# Shaping a minibinder against thioredoxin

Target, thioredoxin: MVKHINQDEFEKEVLNEEGVVVVDFFATWCGPCKMLAPVLDEVQDEMKNVKIVKIDIDENSDKAYEYGVKNIPTIKIFKNGEEITTNVGFVPKNLLKEMIEKTL

Starting binder, 67 residues: MTPKEVIKYVAKFKTEEEQVRQLEILVEEDPEFFDGQLGAPVKSYSEEERKMMLEAFLEFLKKEYLQ

The site is a largely hydrophobic patch on thioredoxin, running from K34 and M35 on one helix, across loop residues F90 and P92, to L95 on another helix. The binder meets it mainly with helix 4, while L38 on its helix 3 forms a backbone-to-backbone hydrogen bond with target F90.

All structures and binding effects described here are model predictions, not experimental findings. Each trial mutates the best design so far, called the reference, and is compared with it.

## Trial 1: G39→L, M52→F, M53→Y

Problem: Binder loop residue G39 grazes target P32, V88 and G89. On binder helix 4, M52 rests against target P92 and L95, and M53 against P92. What does enlarging all three do?

Solution: Computed binding goes down, and the starting design remains the reference. The variant has no reliable placement on the target. Crowding is plausible, but no single mutation can be blamed.

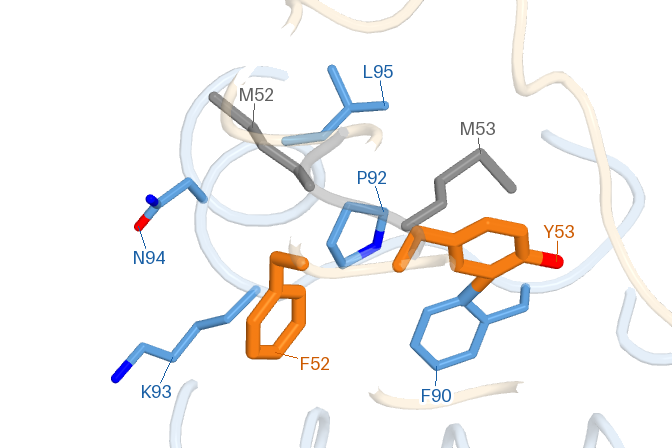
Binder M53→Y and M52→F near target F90, P92 and L95, with old side chains gray, new ones orange and target residues blue. The close-ups each come from a single predicted structure, whose polar contacts are dashed; the text follows the consensus of the predictions, so the two can differ.

## Trial 2: M52→L, A56→L

Problem: Binder M52 contacts target P92 and L95, while A56, a helical turn away, meets target F90. How does leucine fare at both positions?

Solution: The pair is predicted to diminish binding. The binding geometry is uncertain, though leucine may need more room than alanine has beside target F90.

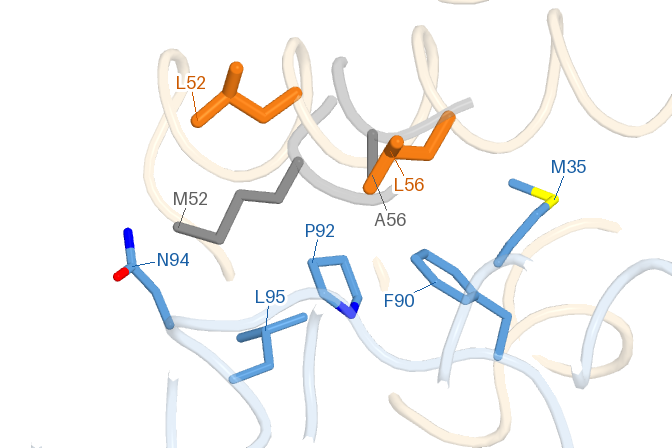
Binder A56→L and M52→L near target F90, P92 and L95.

## Trial 3: G39→Y, F60→W

Problem: Binder G39 skims target P32, V88 and G89, and F60 on helix 4 lies against target K34 and M35. What follows from placing large rings here?

Solution: The variant scores below the reference. No dependable complex emerges, so a poor fit of either ring is only a guess.

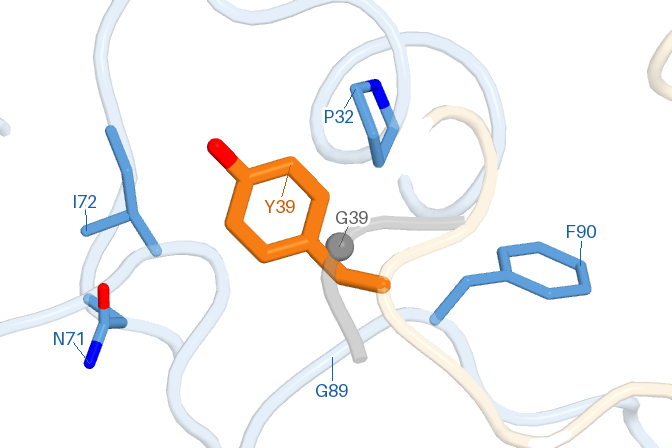
Binder G39→Y near target P32, G89 and F90.

## Trial 4: M52→E

Problem: Binder M52 offers a hydrophobic side chain to target P92 and L95. What happens when it becomes a charged glutamate?

Solution: Predicted binding is improved, and M52→E enters the reference. E52 keeps the contact with target P92 and now touches and hydrogen-bonds to target N94. Elsewhere, binder Y45 settles against target L95, while binder F60 loses target K34. Glutamate probably suits this boundary because its carbon stem can cover proline while its tip meets a polar partner.

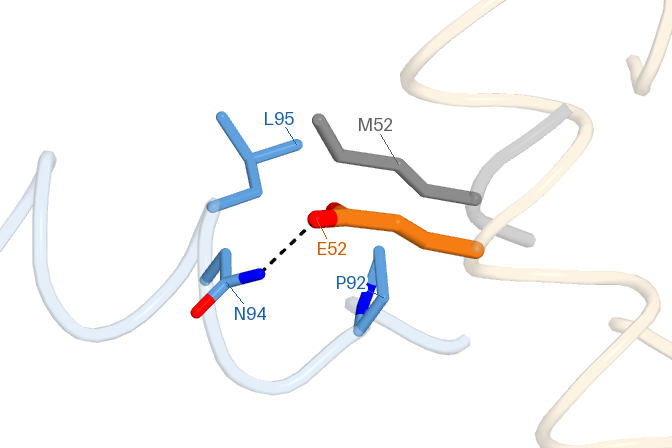
Binder M52→E near target P92, N94 and L95.

## Trial 5: L38→T, F57→W, F60→I

Problem: Binder L38, F57 and F60 gather around target M35, and L38 also makes the backbone bond to target F90. How does reshaping this cluster affect binding?

Solution: Computed binding falls sharply. The variant cannot be placed with confidence; the mutations may disrupt the hydrophobic enclosure of the methionine.

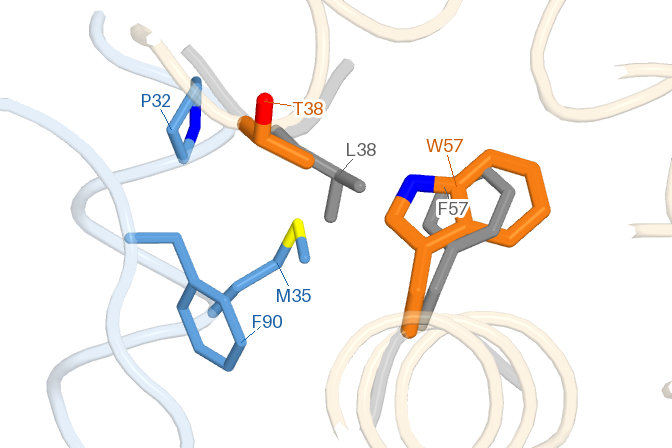
Binder L38→T and F57→W near target P32, M35 and F90.

## Trial 6: A40→Q, E52→T

Problem: Binder loop residue A40 brushes target V88, G89 and F90. Binder E52 contacts target P92 and hydrogen-bonds to N94. What do glutamine and threonine do in their places?

Solution: They are expected to reduce affinity greatly. The new contacts are unresolved. Threonine may be too short to replace glutamate's hydrogen bond, but A40→Q could also contribute.

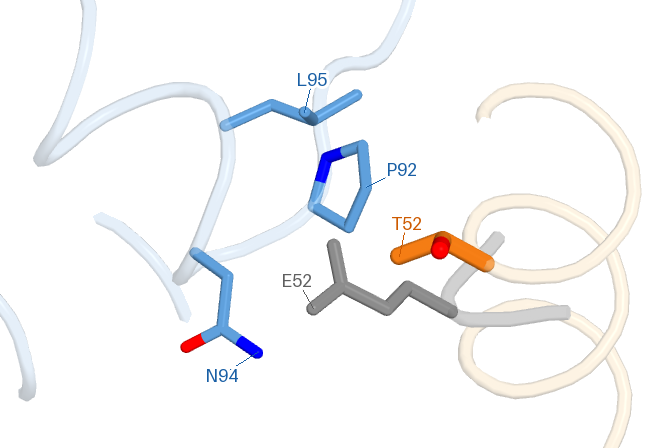
Binder E52→T near target P92, N94 and L95.

## Trial 7: Q37→R, E49→K

Problem: Q37 on binder helix 3 lightly touches target P32 and M35. E49 on helix 4 leans on target L95, close to the like charge of target E98. What is the effect of making both binder positions positive?

Solution: The variant scores far below the reference and has no trustworthy pose. Lysine might be expected to attract target E98, so the known contacts do not explain the result.

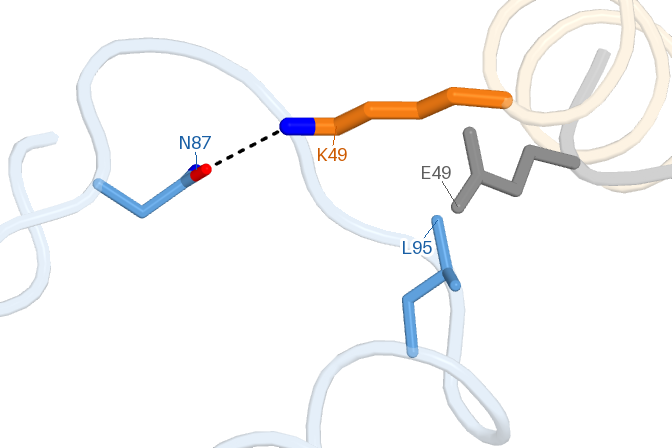
Binder E49→K near target N87 and L95.

## Trial 8: G39→D

Problem: Binder G39 makes only glancing contact with target P32, V88 and G89. What does an aspartate do here on its own?

Solution: Predicted binding is greatly reduced, and the binder's placement becomes uncertain. The loop may need glycine's small size or backbone freedom, which would also fit the earlier variants carrying leucine or tyrosine here.

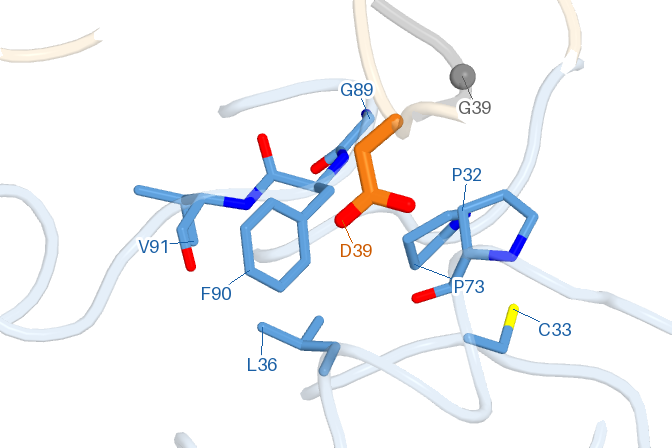
Binder G39→D, overlaid on the reference pose, near target P32, G89 and F90.

## Trial 9: L38→D, E49→L

Problem: Binder L38 contacts target M35 and bonds to the F90 backbone, while binder E49 sits against target L95, near E98. What if the acidic and hydrophobic characters trade places?

Solution: Computed binding goes down steeply, leaving no reliable structure. Burying a charge beside target M35 is a likely cost, although the two mutations are not tested separately.

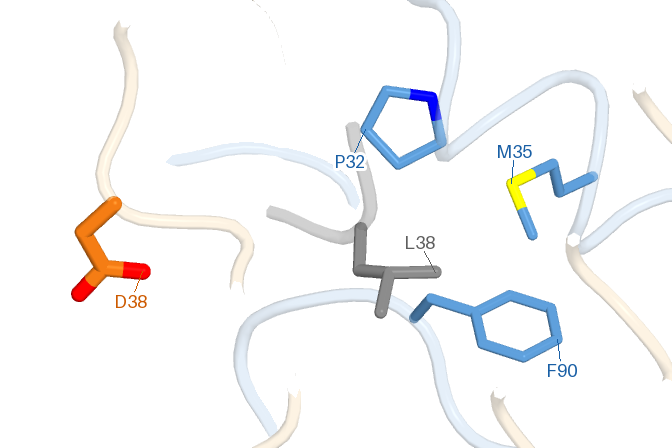
Binder L38→D, overlaid on the reference pose, near target P32, M35 and F90.

## Trial 10: L38→F, E49→Y

Problem: Again, binder L38 lies against target M35, and binder E49 against target L95, near E98. What if both become aromatic?

Solution: The pair is predicted to boost binding greatly, and both mutations join the reference. F38 keeps the M35 contact and the backbone bond, and adds packing against target F90. Y49 spreads over target P92, N94 and L95 and hydrogen-bonds to E98. Binder Y45 and E52 also gain hydrogen bonds to the target backbone, at F90 and K93 respectively.

The rings probably cover the patch more fully, while tyrosine's hydroxyl replaces a charge repulsion with a hydrogen bond. How the credit divides is unknown.

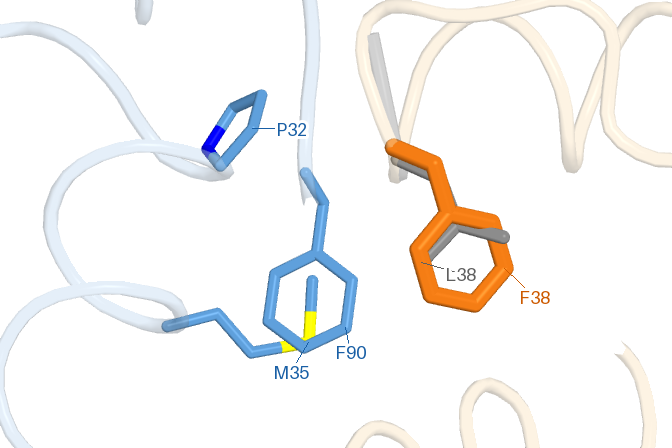
Binder L38→F near target P32, M35 and F90.

## Trial 11: K8→E, K12→S, F57→Y

Problem: K8 and K12 on binder helix 1 have no lasting contact with the target, and F57 on helix 4 touches target M35. What comes of replacing the lysines and giving the ring a hydroxyl?

Solution: Computed binding goes up, and all three mutations are carried forward. Y57 still meets target M35, while E8 and S12 stay off the interface. Binder F60 regains target K34, and binder Y45 loses its bond to the target F90 backbone. These contacts do not clearly explain the gain; the binder's more negative charge may play a part.

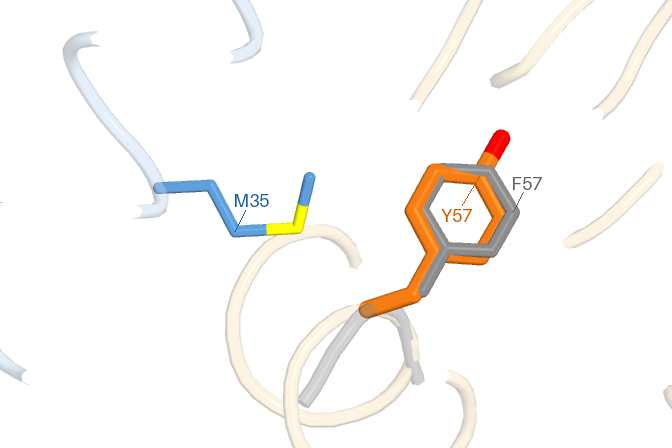
Binder F57→Y beside target M35.

## Trial 12: Q37→I, Y57→L, F60→L

Problem: Binder Q37 grazes target P32 and M35. Binder Y57 and F60 both press on M35, with F60 also reaching target K34. How do branched aliphatic side chains compare?

Solution: They are expected to reduce affinity substantially. No firm pose is found, but the leucines may cover target M35 less well than the rings do.

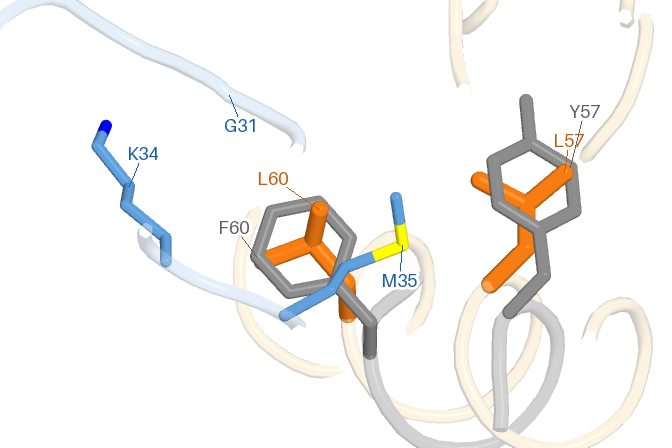
Binder F60→L and Y57→L near target G31, K34 and M35.

## Trial 13: M53→K, F60→Y

Problem: Binder M53 now nestles against target F90 and P92, and binder F60 against target K34 and M35. What does extra polarity do at these positions?

Solution: This variant scores far below the reference, with its contacts undetermined. A lysine charge on the hydrophobic patch is a plausible cause, as is a lack of room for tyrosine's hydroxyl.

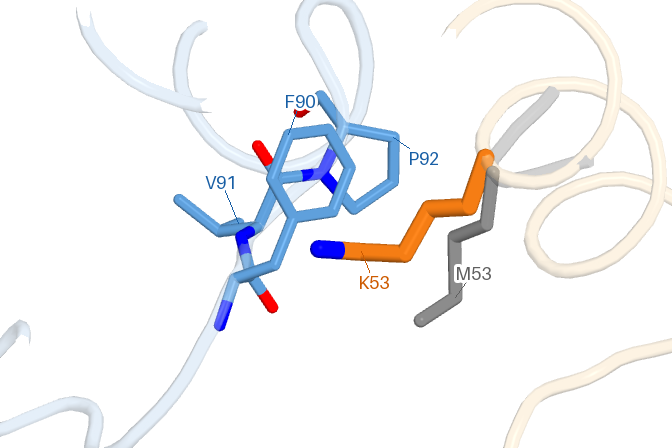
Binder M53→K, overlaid on the reference pose, near target F90, V91 and P92.

## Trial 14: Y49→S

Problem: Binder Y49 covers target P92, N94 and L95 and hydrogen-bonds to E98. What happens with serine, which has a hydroxyl but no ring?

Solution: Predicted binding is reduced. S49 only brushes target P92 and L95 and makes no bond to E98, although binder Y45 recovers its bond to the target F90 backbone. The ring apparently supplies both packing surface and reach.

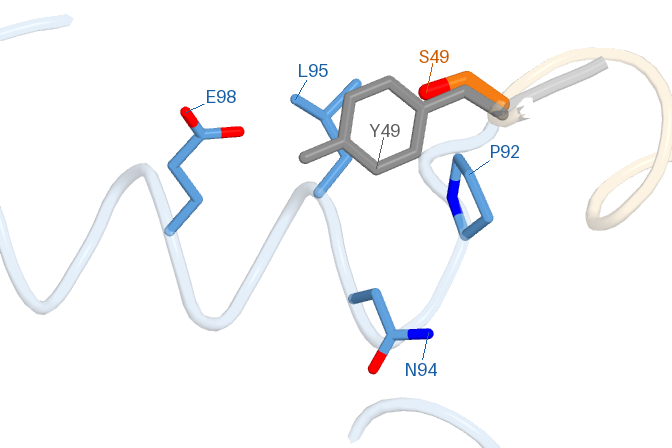
Binder Y49→S near target P92, N94, L95 and E98.

## Trial 15: F38→M, G39→L, E52→V

Problem: Binder F38 contacts target M35 and F90, and G39 skims target P32, V88 and G89. Binder E52 touches target P92 and hydrogen-bonds to N94 and the backbone at K93 and N94. How do three nonpolar replacements fare?

Solution: They are predicted to diminish binding severely. The pose is unreliable, so the lost ring, the bulkier loop and valine's inability to form side-chain hydrogen bonds all remain possible causes.

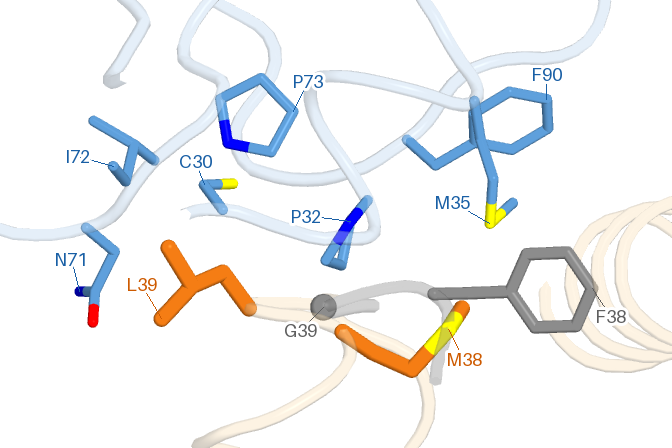
Binder F38→M and G39→L near target P32, M35 and F90.

## Trial 16: A40→Y, Y49→N

Problem: Binder A40 lightly touches target V88, G89 and F90, while binder Y49 engages target P92, N94, L95 and E98. What results from adding a tyrosine to the loop and removing one from the helix?

Solution: Computed binding drops a long way. Y40 rests against target V88, but N49 scarcely reaches target P92 and L95 and lacks the bond to E98. Binder Y45 again bonds to the target F90 backbone. As with serine, losing the ring at 49 probably costs packing, though Y40 may add a penalty of its own.

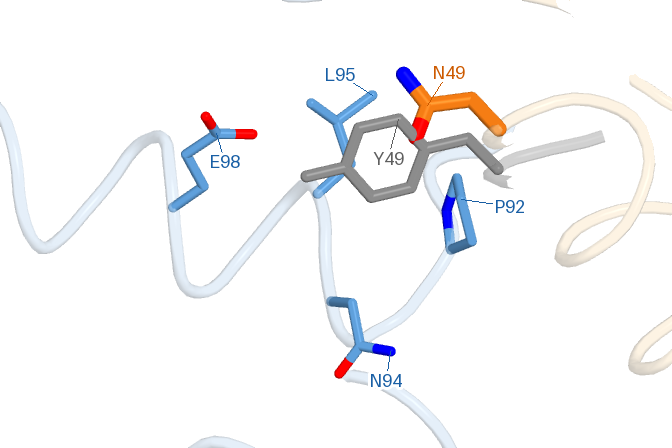
Binder Y49→N near target P92, N94, L95 and E98.

## The resulting design

The best design is the reference from trial 11, carrying K8→E, K12→S, L38→F, E49→Y, M52→E and F57→Y. Its predicted binding is far above that of the start, and its interface is modelled with confidence.

Final sequence: MTPKEVIEYVASFKTEEEQVRQLEILVEEDPEFFDGQFGAPVKSYSEEYRKEMLEAYLEFLKKEYLQ

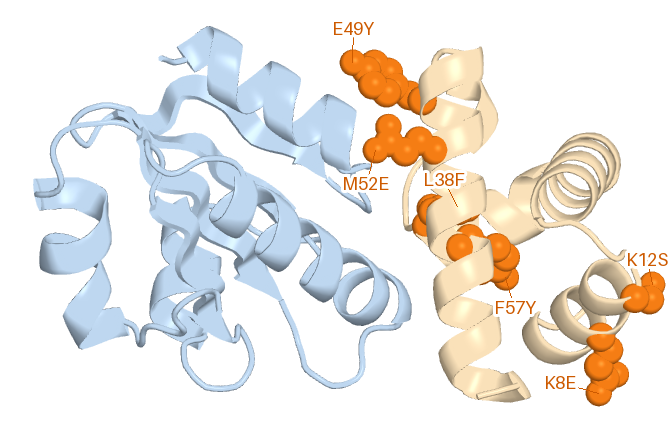
The whole final complex, with thioredoxin pale blue, the binder pale orange and side chains that differ from the start as orange spheres.

## What thioredoxin wants from a binder

The predictions favor hydrophobic cover for target M35, F90 and P92. Binder F38 spans M35 and F90 and holds a backbone bond to F90. Binder Y57 and F60 add rings around M35, while M53 and the small A56 lie against F90.

At the polar edge, they favor side chains long enough both to pack and to hydrogen-bond: tyrosine at binder position 49, reaching target E98, and glutamate at 52, reaching target N94 and the nearby backbone. Single mutations support both choices, as well as keeping glycine at 39.

The predictions disfavor short polar residues at binder position 49 and every side chain tried at 39. Less directly, since these mutations come in combinations, they argue against charges at 38 or 53, extra bulk at 56, and aliphatic residues or tryptophan at 57 and 60.